The target is a GNAT-family acetyltransferase domain-containing protein from Blastococcus, possibly just one domain of it.

Target sequence: MPPCPRTLGPGPCTGAVRERSDGTGLSVVVEAGGELAGTAGLYLRPGRLGPEIGYTVAPWARGNGYAAETAHALAGWALGLGAPRVHLFVDVANTVSQVVARRAGFREEGVVRACLDQRDGSRTDAVLFGRLAGD

Starting minibinder, 83 residues: VRRQIRLPLYFRLYDDDDDDDDDDLYYSDRPFLVITITHHDDGTTTTTYSVNKRGEAAISALRELFRDPNSPEAKAALKRLLQ

Backbone model:
Amino acid sequence: MPPCPRTLGPGPCTGAVRERSDGTGLSVVVEAGGELAGTAGLYLRPGRLGPEIGYTVAPWARGNGYAAETAHALAGWALGLGAPRVHLFVDVANTVSQVVARRAGFREEGVVRACLDQRDGSRTDAVLFGRLAGD
Amino acid sequence: VRRQIRLPLYFRLYDDDDDDDDDDLYYSDRPFLVITITHHDDGTTTTTYSVNKRGEAAISALRELFRDPNSPEAKAALKRLLQ
């Protein structure tokens, strides 16, 4: 039974999660020390950017490197199966998640303006990160 | 073993088979694959994969979906496996 990321509570989550996380792809549970530590996903997206990775680490599990380890493993697995590339978006204001993306082996490819929807109807800019086989 | 991270992977399929019902999501009831990352006491890290027969079939369809996310044949094959 796949858990829903929305059950991790209302507080801010560390992660590279886009609003459209419910498309075709994979739901991932992150387990560490026998406990639920977060959730992640690998989403099939239209267009040429390849699958998108997202993750959320539970507040009690942050600071342990789980996000970076998870993103690294999922990207490597998808690339090993023949994905031409994988990507993720991080809000430009979320410097912690940008560090996580770099640690997971992703390269910064640019800023996509007005990329991420906010609850108030506005949009914010995102850093696009990508990873190829061999990176 | 210093620590272990387990990643059970569940497949989800968004089915838009007509214009009237846009929110048909199907989930696998069991993981297709478990990725295990093990950090050993000597500082090395290994990654292992545990996959079953249904998981192998699902992964075959997923390889095509990684190349063509709109492949109707791959989506249909995966839908049959999730039913």

The target's site includes a strand from Gly23 to Ala32, a helix face carrying Tyr66, Glu69, Trp77 and Leu81, and nearby Leu44 and Pro51. All structures and binding effects here are computed predictions, not measurements. Each design is compared with the parent sequence, the best so far, and replacements always refer to the binder.

## Design 1

Problem: Is the effect of R3K, I5A, L25K and F66V on affinity positive, negative or null?

Solution: Strongly negative, as modelled. Binder position 3 loses its salt bridge to target Glu69, Ala5 only grazes the site, and Val66 gives up target Leu42, Leu44, Pro51 and Ala78. Several losses probably add up.

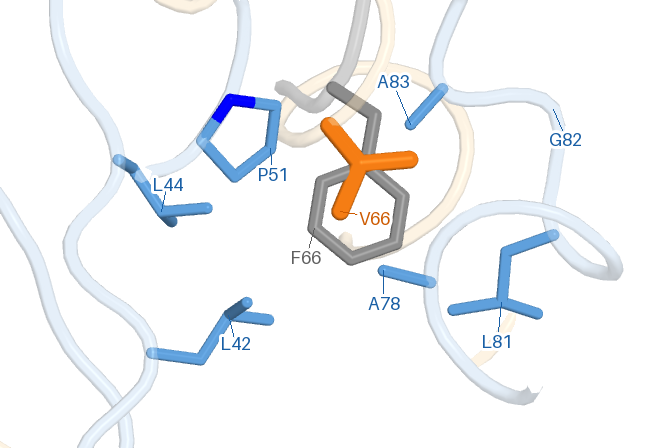
F66V, with the old side chain gray, the new one orange, and target residues including Leu44 and Leu81 blue. Dashes in these pictures mark polar contacts in a single prediction; the discussion ignores those that don't recur across predictions.

## Design 2

Problem: Is binding impaired by L9P and L78F?

Solution: Yes, predicted binding is impaired. The binder sits differently, its Phe78 meeting target Leu26 and Leu44, while position 9 loses target Val28, Leu74 and Trp77. Proline, which lacks a backbone NH, may distort the strand here.

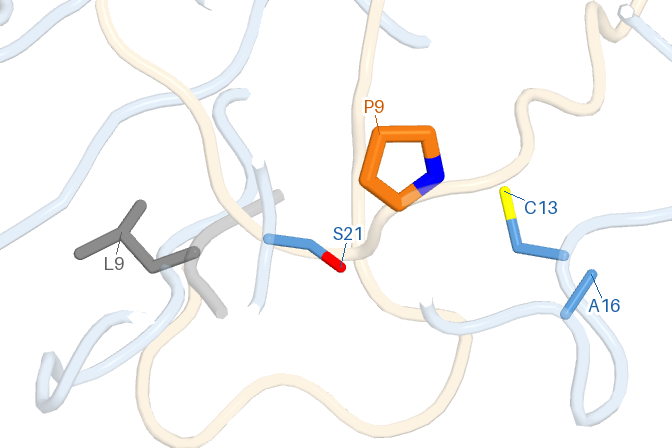
L9P near target Cys13, Ala16 and Ser21, with the old binder overlaid on the new pose.

## Design 3

Problem: Are L25H, Y27W, F66Y and P69L bad news for binding?

Solution: Yes, computed binding suffers badly. Binder Tyr66 loses target Leu42 and Ala78, and binder Leu69 leaves target Arg45. The added hydroxyl may suit this nonpolar patch poorly, though its effect is not isolated.

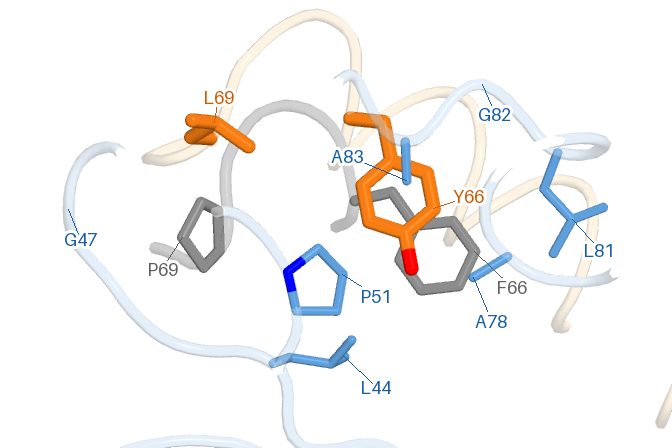
F66Y and P69L with target Leu44, Pro51 and Leu81.

## Design 4

Problem: Do L13A, Y27F, L33F and P69E disrupt association with the target?

Solution: Yes, predicted association weakens. Binder positions 27 and 69 lose target Pro2 and Arg45, respectively. In an altered pose, position 33 trades target Trp77 for Leu26 and Val28. Which replacement drives the move is unclear.

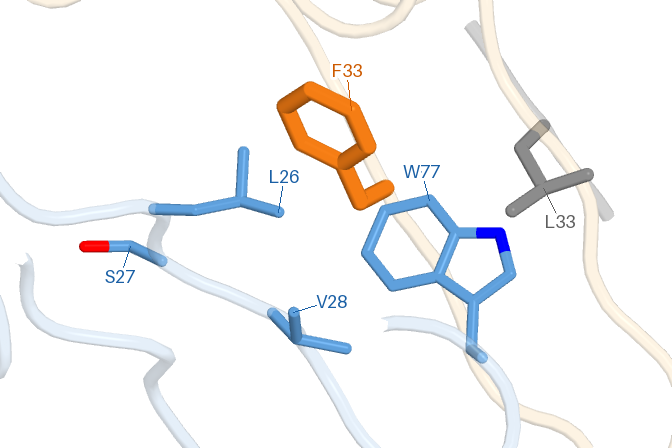
L33F near target Leu26, Val28 and Trp77, with the old binder overlaid on the new pose.

## Design 5

Problem: After R6Y and L65I, does the binder bind more or less avidly?

Solution: Apparently neither; predicted binding is about the same, and the parent sequence stays. Binder Tyr6 loses the salt bridge to target Glu31 but keeps the backbone hydrogen bond, suggesting the charge is dispensable. Binder Ile65 still rests against target Leu44.

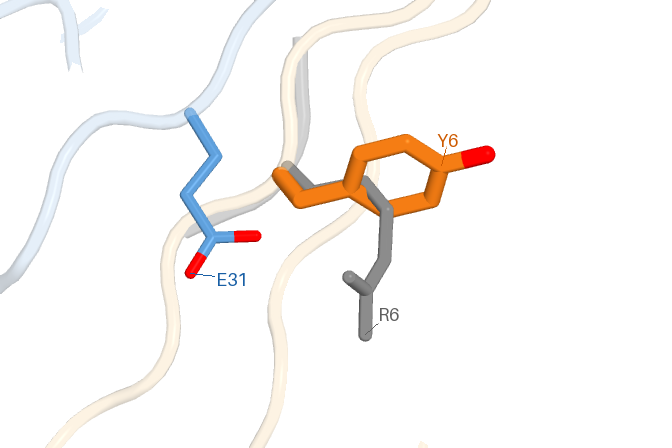
R6Y beside target Glu31.

## Design 6

Problem: Is the effect of Y10Q, L62K, R63K and L65W positive, negative or null?

Solution: Strongly negative for predicted affinity. No reliable pose emerges, so new contacts cannot explain it. In the parent sequence, these positions cover target Pro2, Val29, Leu26, Leu81 and Leu44, nonpolar surfaces that may tolerate added charge or bulk poorly.

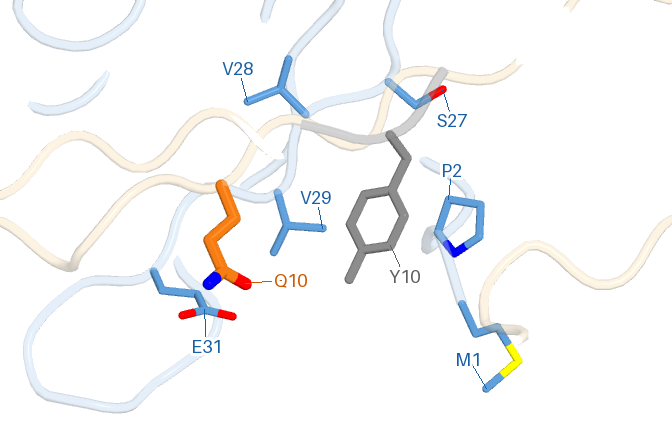
Y10Q near target Pro2, Ser27 and Val29, with the variant overlaid on the earlier pose.

## Design 7

Problem: Is binding impaired by L7S, S28D, F66L and R67Q?

Solution: Yes, severely, in the prediction. The pose changes, and the binder's small, polar Ser7 loses target Val28, Val30 and Thr70. Binder Leu66 keeps most of phenylalanine's partners, so lost strand packing may matter more.

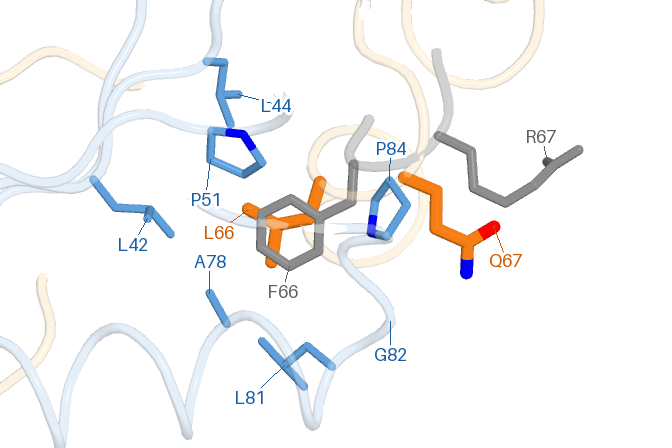
F66L and R67Q with target Leu44, Leu81 and Gly82.

## Design 8

Problem: Are I59Y and F66R bad news for binding?

Solution: Yes, predicted binding falls sharply. The binder cannot be placed with confidence. Its Ile59 ordinarily lies against target Trp77 and Leu81, and its Phe66 occupies a hydrophobic patch where burying arginine's charge is probably costly.

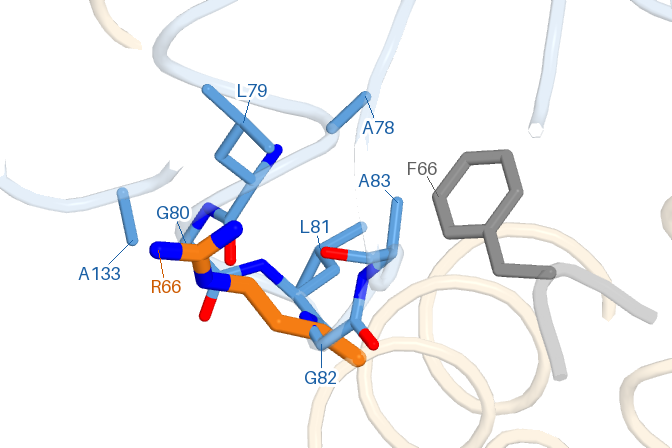
F66R near target Ala78, Leu81 and Ala83, with the variant overlaid on the earlier pose.

## Design 9

Problem: Do I5L and P8Y disrupt association with the target?

Solution: No, predicted association is promoted, and both replacements enter the parent sequence. Binder Leu5 keeps target Tyr66 and Glu69 while adding Val30 and Ala32, bridging helix and strand. Binder Tyr8 retains backbone pairing with target Val29 and adds a hydrogen bond to Glu31. Either gain could be responsible.

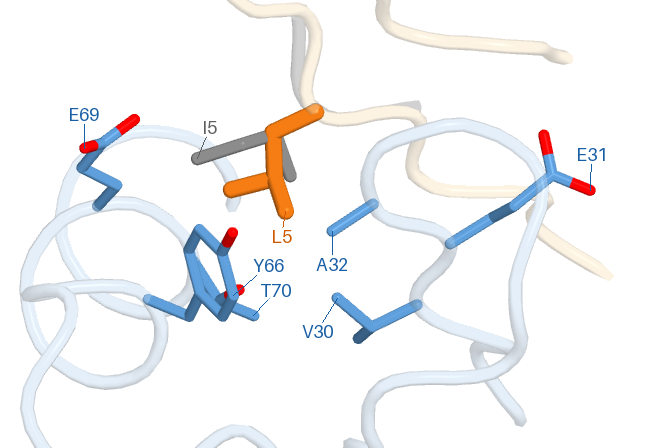
I5L among target Val30, Ala32, Tyr66 and Glu69.

## Design 10

Problem: After Y10F and R63Q, is binding more or less avid?

Solution: Modelled binding looks unchanged, so neither is kept. Binder Phe10 still pairs with target Ser27 and covers Val29, and binder Gln63 still hydrogen-bonds to target Leu81's backbone. The lost hydroxyl and charge seem unnecessary.

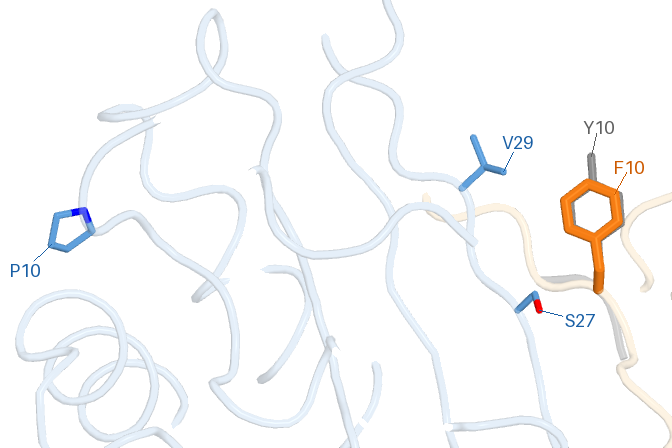
Y10F beside target Ser27 and Val29.

## Design 11

Problem: Is the effect of L7F, L13V, L25F and Y27F positive, negative or null?

Solution: Roughly null for computed affinity, and the parent sequence stands. Binder Phe7 reaches beyond target Thr70 to Val28, Val30 and Ala73, but binder Leu5 loses target Val30. Packing may simply be redistributed.

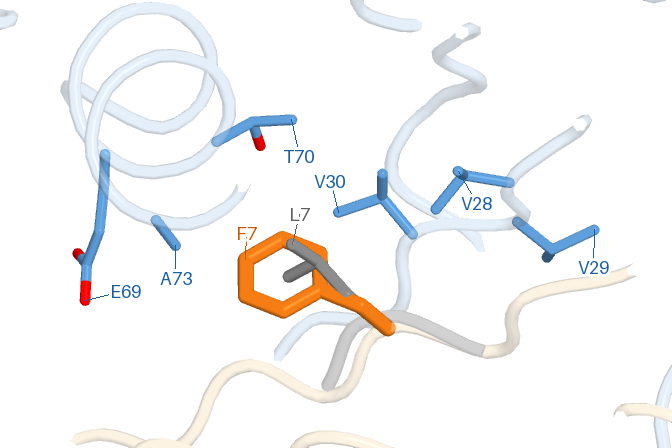
L7F among target Val28, Val30, Thr70 and Ala73.

## Design 12

Problem: Is binding impaired by L9Y and L13M?

Solution: Yes, predicted binding is greatly impaired. Binder Tyr9 keeps leucine's partners and adds target Leu26, and binder Met13 meets target Thr24. However, binder Arg12 loses hydrogen bonds to target Gly23, Leu26 and Ser27. The added bulk may unsettle that end of the strand.

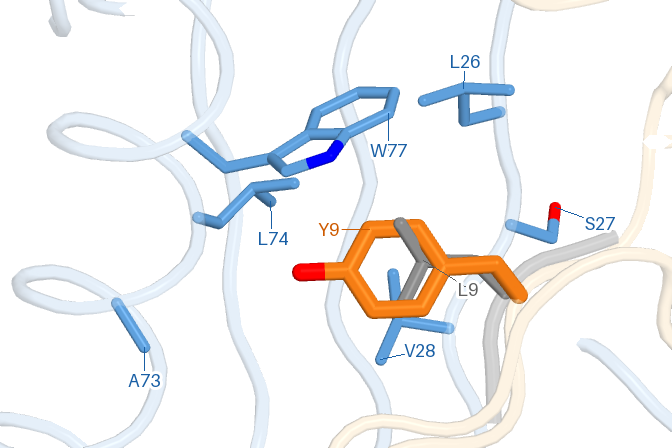
L9Y among target Leu26, Val28, Leu74 and Trp77.

## Design 13

Problem: Are Y8P and V51K bad news for binding?

Solution: Yes, modelled binding suffers heavily. Restoring binder Pro8 removes hydrogen bonds to target Val29 and Glu31 as the pose shifts. Since the starting design accommodates this proline, V51K may contribute through the binder's fold, despite making no lasting target contact.

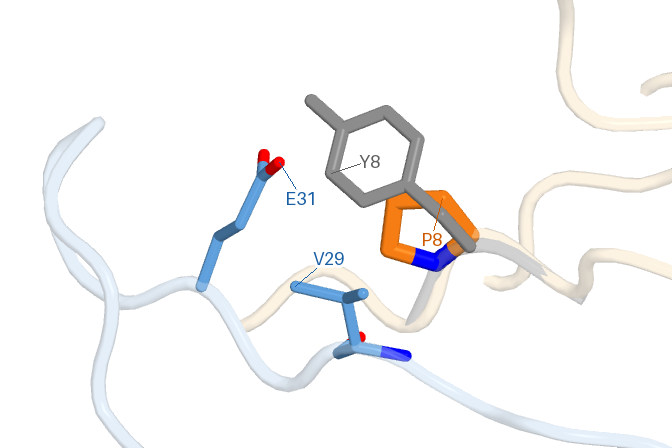
Y8P beside target Val29 and Glu31.

## Design 14

Problem: Do Y8W and F11H disrupt association with the target?

Solution: Yes, computed association weakens. The binder docks differently, its Trp8 leaving target Val29 and Glu31 for a surface around Leu36 and Trp60. Binder His11 loses a faint contact with target Gly25 and Leu26. Tryptophan may fit tyrosine's place poorly.

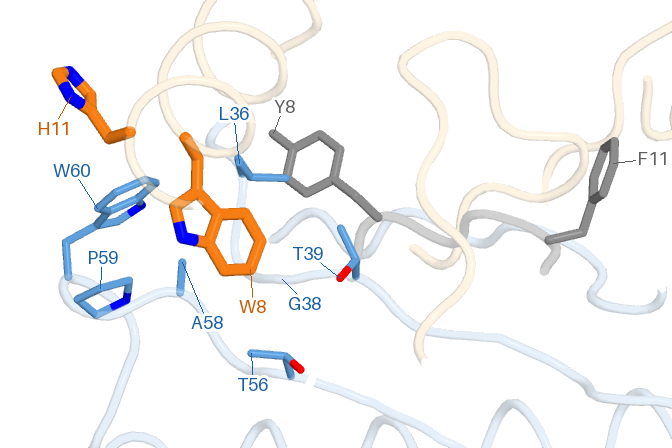
Y8W and F11H with target Leu36, Pro59 and Trp60, the old binder overlaid on the new pose.

## Design 15

Problem: After R12Y and K75F, does the binder bind more or less avidly?

Solution: Apparently neither; predicted binding holds level, and the replacements are dropped. Binder Tyr12 gives up arginine's side-chain hydrogen bonds but keeps backbone pairing with target Gly25 and lies along Thr24 to Leu26. Binder Phe75 meets target Gly23. Packing plausibly offsets the lost bonds.

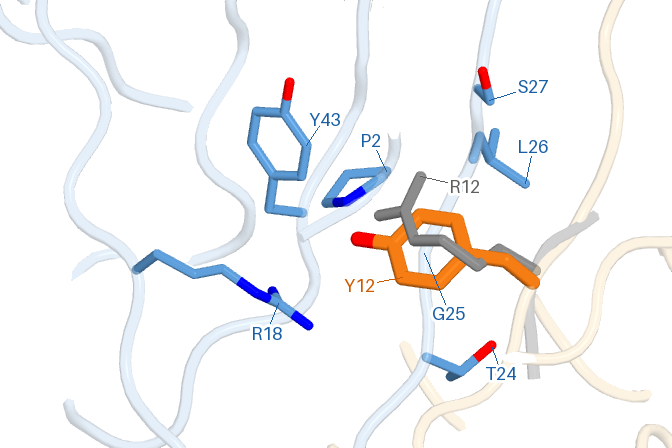
R12Y along target Thr24, Gly25 and Leu26.

## Design 16

Problem: Is the effect of I35Y and L78R positive, negative or null?

Solution: Negative for predicted affinity. Binder position 35 exchanges target Trp77 for Ala73, and binder Arg12 loses contacts with target Asp22, Gly23 and Gly25. A new hydrogen bond from binder Arg78 to target Thr24 apparently cannot compensate.

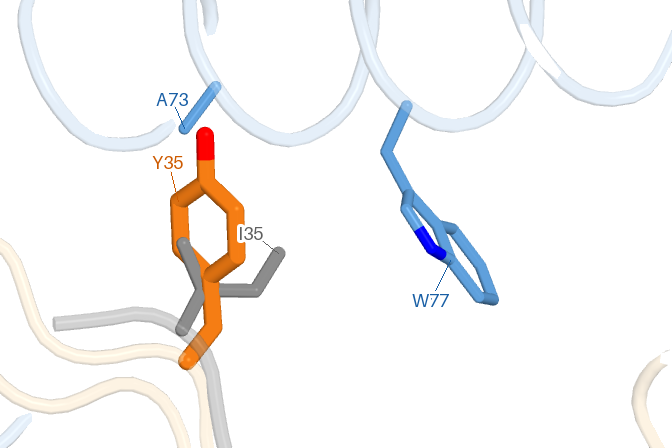
I35Y beside target Ala73 and Trp77.

## Design 17

Problem: Is binding impaired by R12W, L33F, K75R and A76K?

Solution: Not at all; predicted binding is enhanced, and all four join the parent sequence. Binder Trp12 spreads over target Gly23 through Ser27 and Tyr43, where glycines probably leave room for a broad ring. Binder Phe33 keeps target Trp77 and adds Leu26. Binder Arg75 gains a salt bridge to target Asp22, while binder Lys76 makes no stable contact. No replacement earns sole credit.

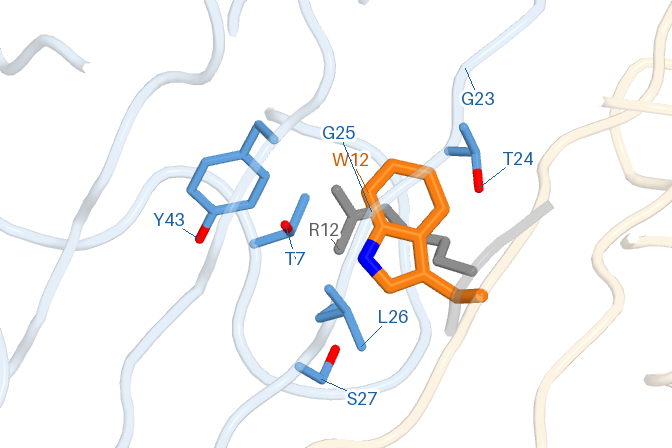
R12W over target Gly23 through Ser27 and Tyr43.

## Design 18

Problem: Are R6G, Y8L, L65I and L78Y bad news for binding?

Solution: Yes, expected binding drops steeply. In a changed pose, binder positions 6 and 8 lose backbone pairing with target Glu31 and Val29, and target Leu44 meets binder Tyr78 while only brushing Ile65. Glycine's flexibility may loosen the strand, since tyrosine at position 6 preserves pairing.

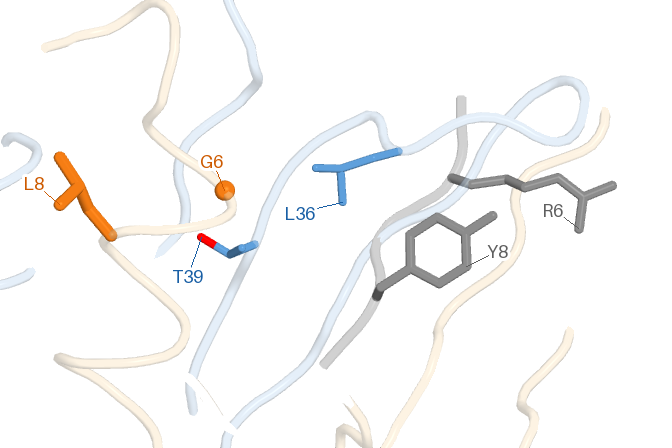
Y8L and R6G with target Leu36 and Thr39, the old binder overlaid on the new pose.

## What the target wants

The best design overall is design 17, which carries I5L, P8Y, R12W, L33F, K75R and A76K. It is predicted to bind better than the start, with a confidently modelled interface.

Final sequence: VRRQLRLYLYFWLYDDDDDDDDDDLYYSDRPFFVITITHHDDGTTTTTYSVNKRGEAAISALRELFRDPNSPEARKALKRLLQ

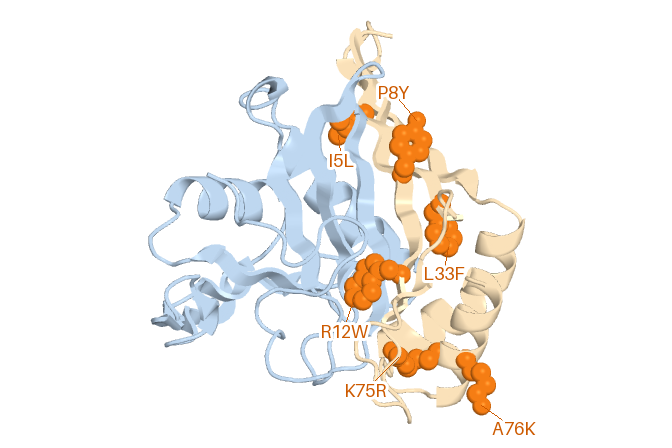
The final complex, with the target pale blue, the binder pale orange and side chains differing from the start as orange spheres.

The predictions favor a binder strand whose even positions, 4 to 14, pair backbone to backbone with the target from Gly33 back to Gly23. Along it, they favor hydrophobic side chains between the target's strand and helix: leucine at 5 and 9, and leucine or phenylalanine at 7. They also favor binder Tyr8 against target Glu31, an aromatic at 10 over target Val29, and binder Trp12 across the stretch around target Gly25.

Elsewhere, the preferred arrangement has binder Phe33 and Ile35 against target Trp77, binder Phe66 between target Leu44 and Leu81, and binder Arg3 and Arg75 paired with target Glu69 and Asp22.

Because replacements come in groups, individual preferences remain inferences. Still, the predictions argue against replacing binder Phe66, shrinking positions 5 or 7, and placing glycine at 6, tryptophan or leucine at 8, proline or tyrosine at 9, or tyrosine at 35. Extra contacts appear useful only when strand pairing and the overall pose survive.